The target is the MGS-like domain of the carbamoyl phosphate synthase large chain from Oenococcus oeni.

Target sequence: FKVHEHGNVLFTIADRDKKEALALAKRFDELGYVLWATAGTSSFLHENHLPVRQLGKISEDQLNPVTAMRQGKLQIVINRLKTDEPLESDGRAIRAAAIENGVPLFTSLDTVAAFLQVLESRSFNVSAINKGDKS

The binder is a helical minibinder of 68 residues, starting as: DEEEEEDEDEEEEMRREAMRLIRKLAKSGGEDDEDVFELMVLLIIAADNQDEKEYREAIRAAMEILQQ

Predicted structure:
């Protein structure tokens, strides 16, 4: 299991938490992850100049969060929804699919930040070993 | 009523323990070892999901690594 390779990370974030999630999404992008998001989150990240791809609706589109997870295309799911979130039906299906398919699921942005610190330490560590000194 | 207080305290303790173990694993060069890295990720996810069984198993594996 490699740190990565071109991991796909899905963001589905309640409006109240989108600002905090933006900082985390920037860190994933810097690590070489491909950002995916559901519609509202996708628009927010795009407006903030992050390259993001949108996954479609579970009920309509062939490429949606559930099918992407079933095909092993998502490596990480970050789902931060509250009970009063209008998209709760899609959010619940996304969480269920992550659990069912064994995709790492984060529901707290604090744990996402901890995860990013581990990834960044690993990425920096590999860079230090290689150093770029091949002589 | 009392259940609410107990649940919140347990959640906070799990997260603190997870972060402490992750720091110890990192100091032993854990990020460089794939198995240790996966364990660190598992600890974080178990704490996030409040899964005591997965968390306890991840702690056991961490203790075996740190025992050296």
């Amino acid at each position: 299991f490699k740190v990565h390779e071109h991991g796909n990370v899905l963001f589905t974030i309640a409006d109240r938490d989108k600002k905090e999630a933006l900082a985390l999404a920037k860190r994933f992008d810097e690590l070489g992850y491909v950002l995916w998001a559901t519609a509202g989150t996708s628009s927010f990240l795009h407006e903030n100049h992050l390259p993001v791809r949108q996954l479609g609706k579970i009920s309509e589109d062939q490429l949606n969060p559930v099918t992407a997870m079933r095909q092993g295309k998502l490596q990480i799911v970050i789902n931060r929804l509250k009970t009063d979130e209008p998209l709760e039906s899609d959010g619940r299906a996304i969480r269920a699919a992550a659990i069912e398919n064994g995709v790492p699921l984060f529901t707290s942005l604090d744990t996402v930040a901890a995860f990013l610190q581990v990834l960044e330490s690993r990425s920096f560590n590999v860079s230090a070993i290689n150093k770029g000194d091949k002589s | 009523d009392e259940e609410e207080e107990e649940d919140e305290d347990e959640e906070e303790e799990m997260r603190r323990e997870a972060m402490r173990l992750i720091r110890k694993l990192a100091k032993s060069g854990g990020e460089d070892d794939e198995d240790v890295f996966e364990l660190m990720v598992l600890l974080i996810i178990a704490a996030d999901n409040q899964d005591e069984k997965e968390y306890r198993e991840a702690i056991r594996a961490a203790m075996e690594i740190l025992q050296q």

The target site centers on a helix with a largely nonpolar face: T111, A114, F115, V118 and L119. Beside it lie F1, V3 and the loop from P104 to S108, which offers hydrogen-bonding groups, while R122 sits just past the far end of the helix. All structures and binding effects described here come from computation, and none has been measured in a laboratory. Each variant is made from, and compared with, the best design so far, called the parent.

The first variant combines D32R and D48T. Binder D32, in a loop, hydrogen-bonds to target N125. D48, on the binder's second helix, rests against target F106, T107 and T111, with hydrogen bonds to the T107 and S108 backbone and to both threonine side chains. The predicted effect is strongly negative. No reliable bound arrangement emerges. Threonine probably cannot replace a carboxylate in that network, although the two mutations are not separated here.

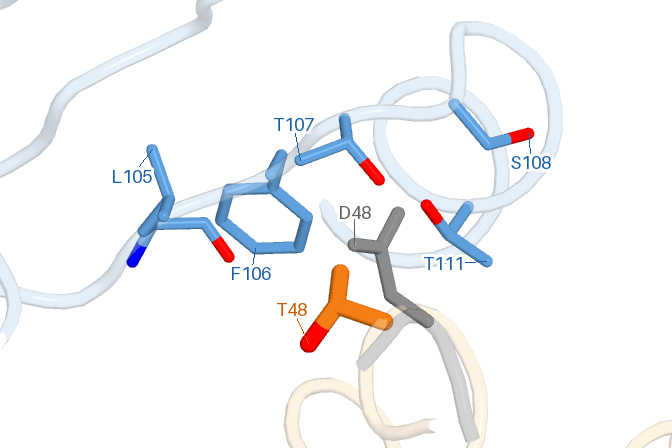
D48T beside target F106, T107, S108 and T111, with the old side chain in gray, the new one in orange and target residues in blue. The close-ups each come from a single predicted structure, whose polar contacts are dashed; the text goes by what most predictions agree on, which may be fewer bonds.

D32Y and F37Y introduce two tyrosines. D32 bonds to target N125, while F37, on the second helix, nestles among target V3, V118, L119 and R122. Predicted binding is reduced, and the binder's placement becomes uncertain. A hydroxyl may be costly in the mostly nonpolar surroundings of position 37, but the loop mutation could also contribute.

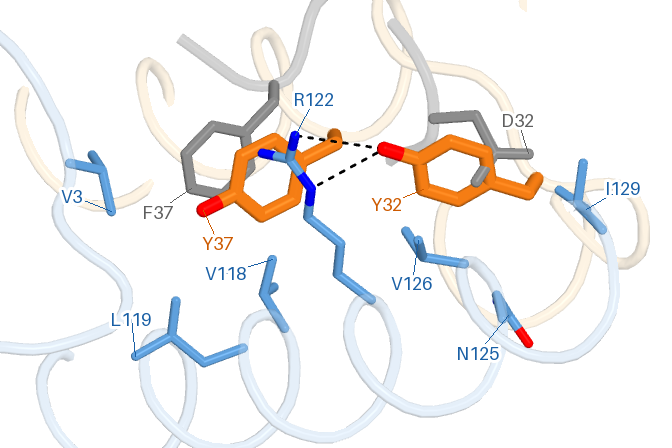
F37Y and D32Y with target V3, V118, L119, R122 and N125.

Next come S28K, I44L, I45A and Y55L. On the second helix, I44 touches target T111, A114 and F115, and I45 touches target P104 and F106. S28 and Y55, on the first and third helices, make no lasting target contact. This variant comes out behind in the prediction, without a well-defined complex. Alanine at 45 plausibly leaves a gap against the target loop, though any of the four mutations may be involved.

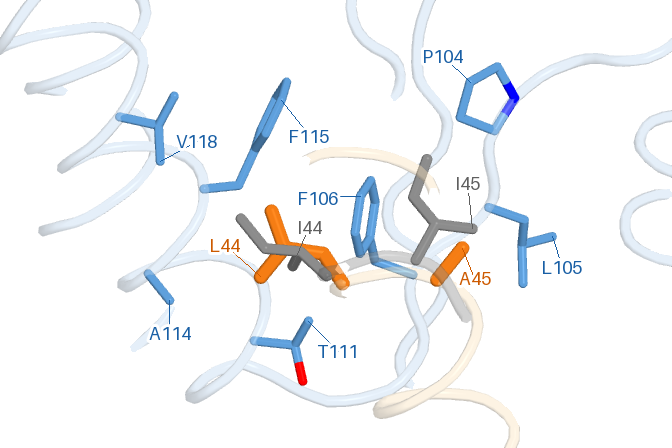
I44L and I45A near target P104, F106, T111, A114 and F115.

E38Q, I44A, D48L and N49V all fall on the second helix. E38 has no regular partner, I44 covers target T111, A114 and F115, D48 bonds to target T107, S108 and T111, and N49 grazes target L105. The set is expected to hurt. Its contacts cannot be read reliably, but leucine has no side-chain group for hydrogen bonding and alanine covers less surface than isoleucine, so either loss could matter.

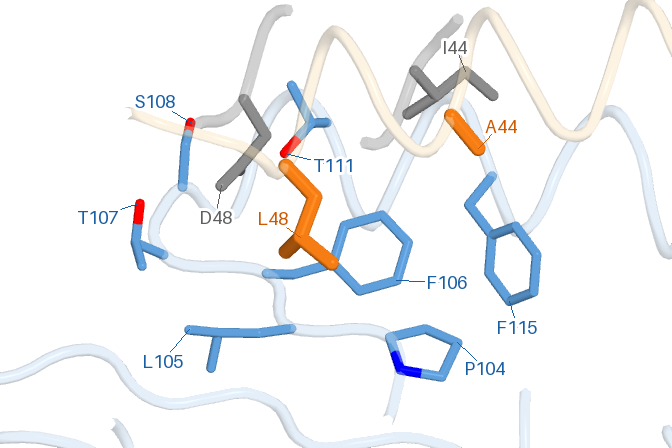
D48L and I44A with target F106, T107, S108, T111 and F115.

On the same helix, E34L replaces a glutamate that forms a salt bridge with target R122, and M40I replaces a methionine lying against target V118. The result is a poorer predicted binder, with no settled position on the target. The cause may be the missing charge pair, the stiffer branched side chain at 40, or both.

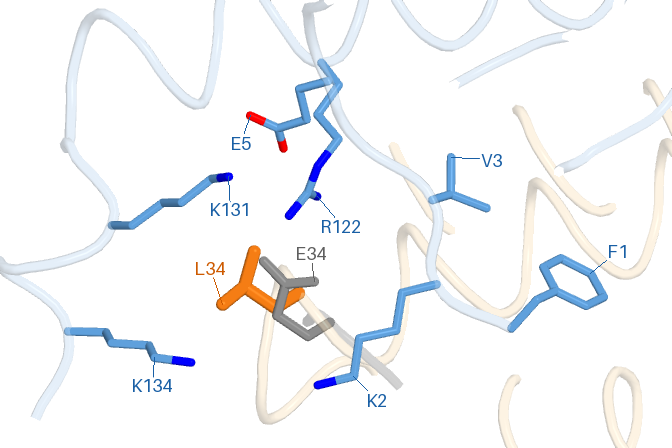
E34L with target K2, V3 and R122.

F37E is paired with I44L. The ring of F37 contacts target V3, V118, L119 and R122, and I44 contacts target T111, A114 and F115. The predicted effect is negative, and the docking is unresolved. Glutamate could in principle pair with target R122, but it is probably a poor substitute for a ring among nonpolar side chains. The leucine's share is unknown.

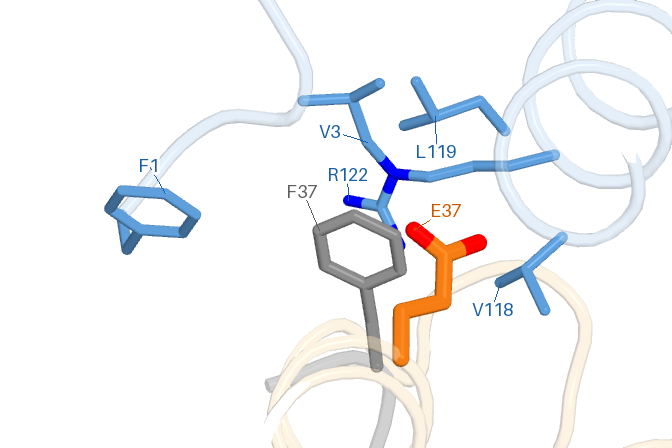
F37E among target V3, V118, L119 and R122.

E31A, D32R, E34R and E38Q remove acidic groups from the binder's loop and second helix. E31 lies against target S121 and R122 and has a backbone hydrogen bond to the latter. D32 bonds to target N125, E34 pairs with target R122, and E38 has no consistent contact. Predicted binding is essentially unchanged, so the parent stays. A31 keeps the backbone bond, R32 only brushes target R122, R34 puts a like charge near that arginine, and Q38 bonds to the backbone of target V3. These acids, including the salt bridge, appear dispensable, although gains and losses may be cancelling.

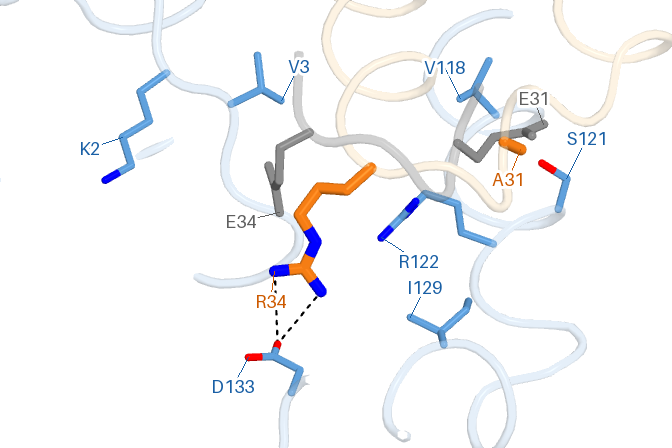
E31A and E34R near target V3, S121 and R122.

R15E and E31R reverse two charges. R15, on the first helix, makes marginal contact with target S108, and E31 meets target S121 and R122. Predicted binding is reduced, and no dependable complex is modelled. Repulsion is a possible reason at either position, since target D110 lies near the first and target R122 near the second.

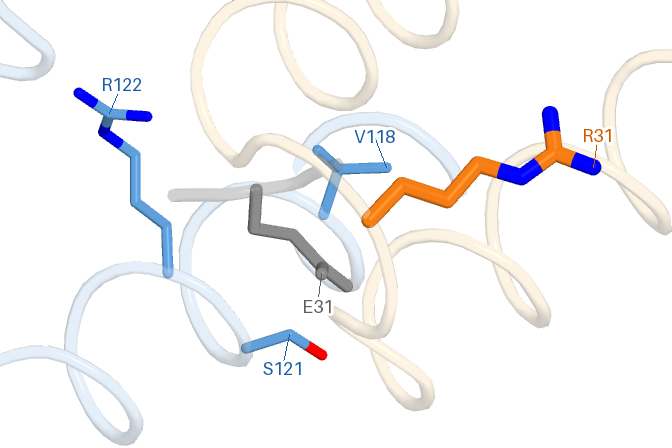
E31R beside target V118, S121 and R122.

A26I comes together with E31A. A26, on the first helix, has no stable contact with the target, while E31 leans on target S121 and R122. This variant comes out far ahead in the prediction and becomes the parent, carrying both mutations forward. I26 reaches target Q117, V118 and S121, A31 preserves the old loop contacts, and binder D32 now touches target R122 and hydrogen-bonds to target S123. Isoleucine likely fills space that alanine leaves open, extending the nonpolar interface, although a better-seated loop may share the credit.

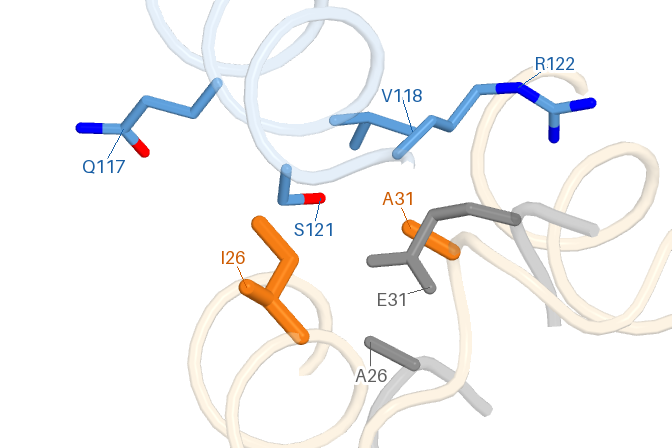
E31A and A26I with target Q117, V118, S121 and R122.

This parent receives M19E, A31Y, V41L and I44E. M19, on the first helix, touches target A114, and A31 touches target S121 and R122. On the second helix, V41 meets target V3 and F115, and I44 meets target T111, A114 and F115. The combination is expected to hurt badly, and it yields no trustworthy placement. Burying two carboxylates against the nonpolar target helix is a likely penalty, and the larger residues at 31 and 41 may add crowding.

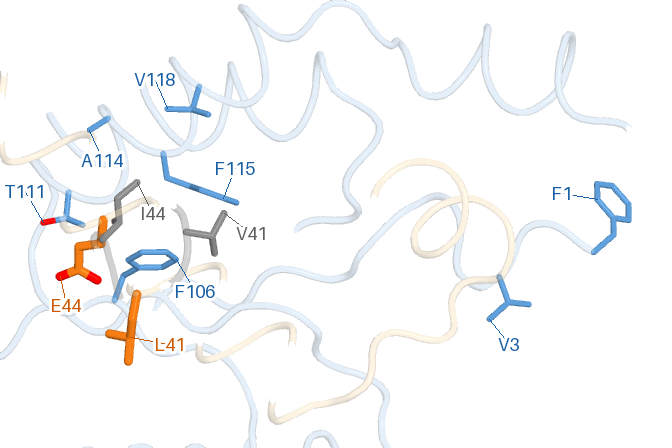
I44E and V41L near target V3, T111, A114 and F115.

D48S and N49D alter neighbors facing the target loop. D48 holds its network with target T107, S108 and T111, and in this parent N49 hydrogen-bonds to the backbone of target L105. Predicted binding is sharply reduced, leaving the bound geometry undetermined. Serine is probably too short to maintain the network, and an aspartate one position along apparently cannot compensate. It also lacks asparagine's hydrogen-bond donor.

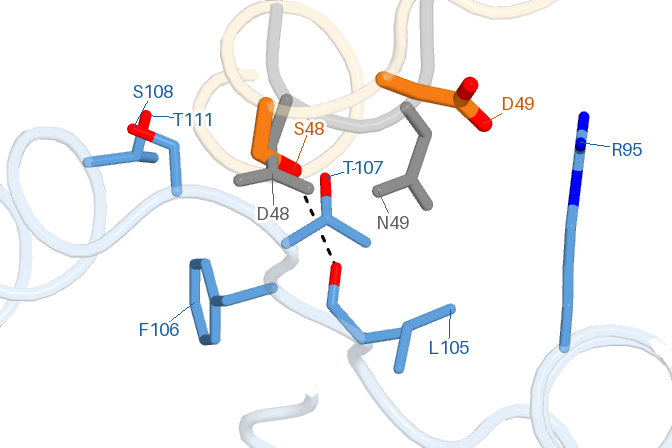
D48S and N49D with target L105, T107, S108 and T111.

Another variant joins I26V, A31V, F37W and I44S. On the target, I26 contacts Q117, V118 and S121; A31 contacts S121 and R122; F37 contacts V118, L119 and R122; and I44 contacts T111, A114 and F115. It is a much poorer predicted binder and cannot be placed with confidence. Smaller residues at 26 and 44 would give up nonpolar coverage, while tryptophan may be too bulky at 37.

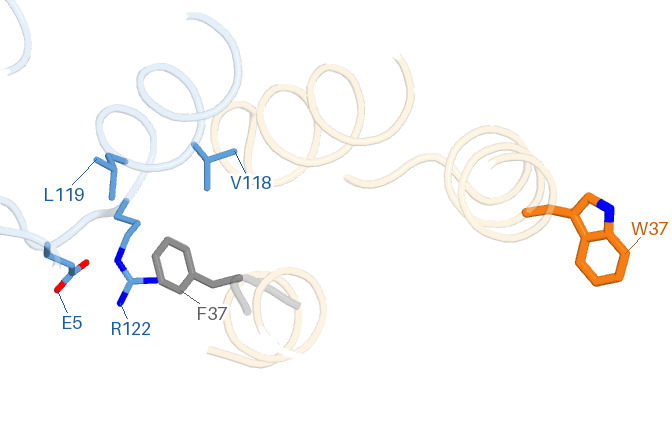
F37W beside target V118, L119 and R122.

V41G and I45T change the middle of the second helix, where V41 touches target V3 and F115, and I45 touches target F1, P104 and F106. The predicted effect is strongly negative, with no clear binding mode. A smaller, polar threonine probably suits those target rings poorly, in line with the earlier variant containing I45A. Glycine's contribution cannot be judged from this pair.

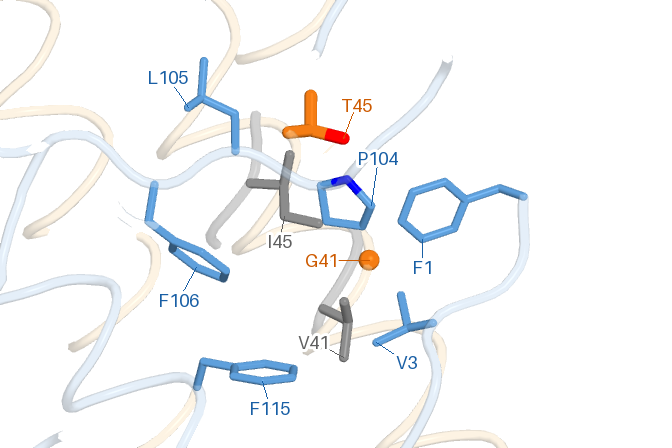
I45T and V41G among target F1, V3, P104, F106 and F115.

I26A restores the original alanine where isoleucine meets target Q117, V118 and S121, and I44Q places an amide where isoleucine meets target T111, A114 and F115. The variant falls far behind in the prediction, and its interface is not reliably defined. Both mutations strip hydrophobic surface from the face against the target helix, so both are plausible causes.

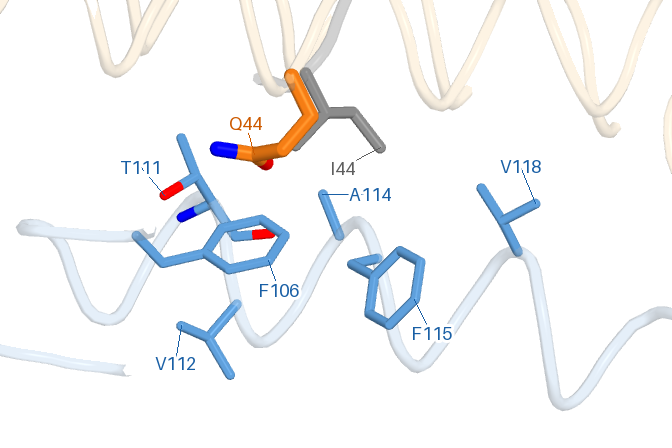
I44Q with target T111, A114, F115 and V118.

D9E and A62L lie on the first and third helices, and neither original residue has a persistent target contact. Predicted binding is improved, and both mutations pass into the new parent. E9 and L62 also stay clear of the target, while binder A31 loses its packing against target S121 and R122. The contacts do not explain the gain. An effect on the binder's own helices or core is possible.

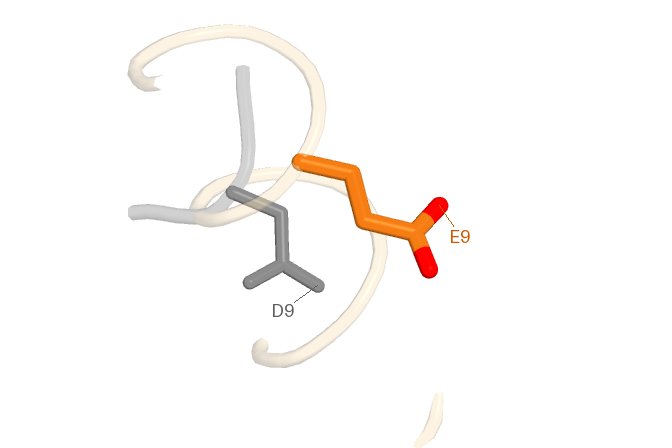
D9E, with no target residue close enough to be drawn.

M19I, V41G, I44L and E54K are tried together. In this parent M19 and I44 each touch target T111 and A114, V41 touches target V3 and F115, and E54, on the third helix, has no regular target partner. The variant is a better predicted binder and becomes the parent with all four mutations. I19 lies against target D110 and A114, L44 against target A114 and F115, and binder R15 gains contact with target S108. G41 only skims its former partners, and K54 remains off the interface.

The reshaped side chains may fit the target helix better as a group, but no single mutation can be credited. I44L and V41G each appear in earlier variants with reduced predicted binding, so either their companions account for those losses or their effects depend on context.

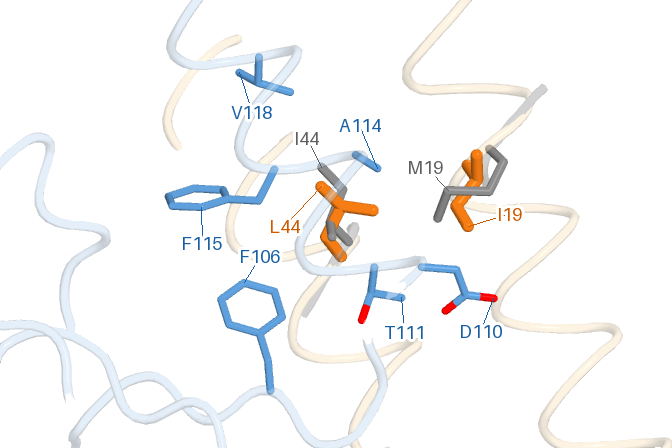
I44L and M19I near target D110, T111, A114 and F115.

F37E is combined with N49R. F37 sits among target V3, V118, L119 and R122, and N49 bonds to the backbone of target L105. Predicted binding is greatly reduced, and the parent is kept. The binder shifts: E37 scarcely reaches target R122, and R49 finds no lasting partner. Binder R15 and D48 lose packing against target T111 and T107 respectively, and A31 loses its backbone bond to target R122. Removing the ring and the hydrogen bond together seems to unseat the wider interface.

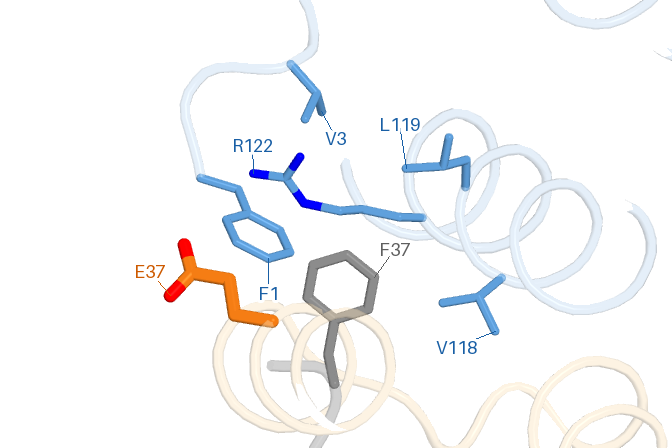
F37E with target F1, V3, V118, L119 and R122.

The best design overall carries D9E, M19I, A26I, E31A, V41G, I44L, E54K and A62L. It comes out far ahead of the starting design in the prediction, and its interface is modelled with confidence.

Final sequence: DEEEEEDEEEEEEMRREAIRLIRKLIKSGGADDEDVFELMGLLLIAADNQDEKKYREAIRALMEILQQ

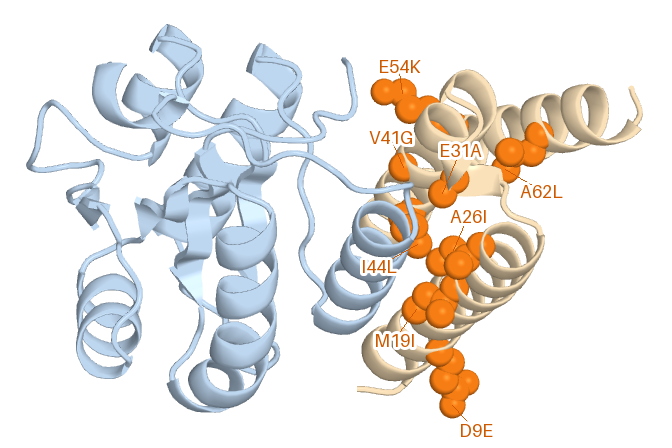
The whole final complex, with the target in pale blue, the binder in pale orange and side chains that differ from the start as orange spheres.

For this target, the predictions favor a continuous nonpolar face with polar contacts at its ends. On the binder's second helix, that means phenylalanine at 37 against target V3, V118 and L119, methionine at 40 against target V118, leucine or isoleucine at 44 against target A114 and F115, and L42 and I45 covering target F1, with I45 also reaching target P104 and F106. The first helix widens this face with hydrophobic residues at 19 and 26, while position 41 can be as small as glycine in a suitable setting.

At one end, the favored design keeps D48 for hydrogen bonds to target T107, S108 and T111, N49 for the backbone of target L105, and R15 for a salt bridge with target D110. At the other, target R122 takes a backbone bond from binder position 31, where alanine suffices, and a salt bridge from E34 that appears less essential. Because every variant combines mutations, the preferences at single positions are inferences. With that limit, the predictions argue against replacing D48, putting a charge or a larger ring at 37, and using small or polar side chains at 44 and 45.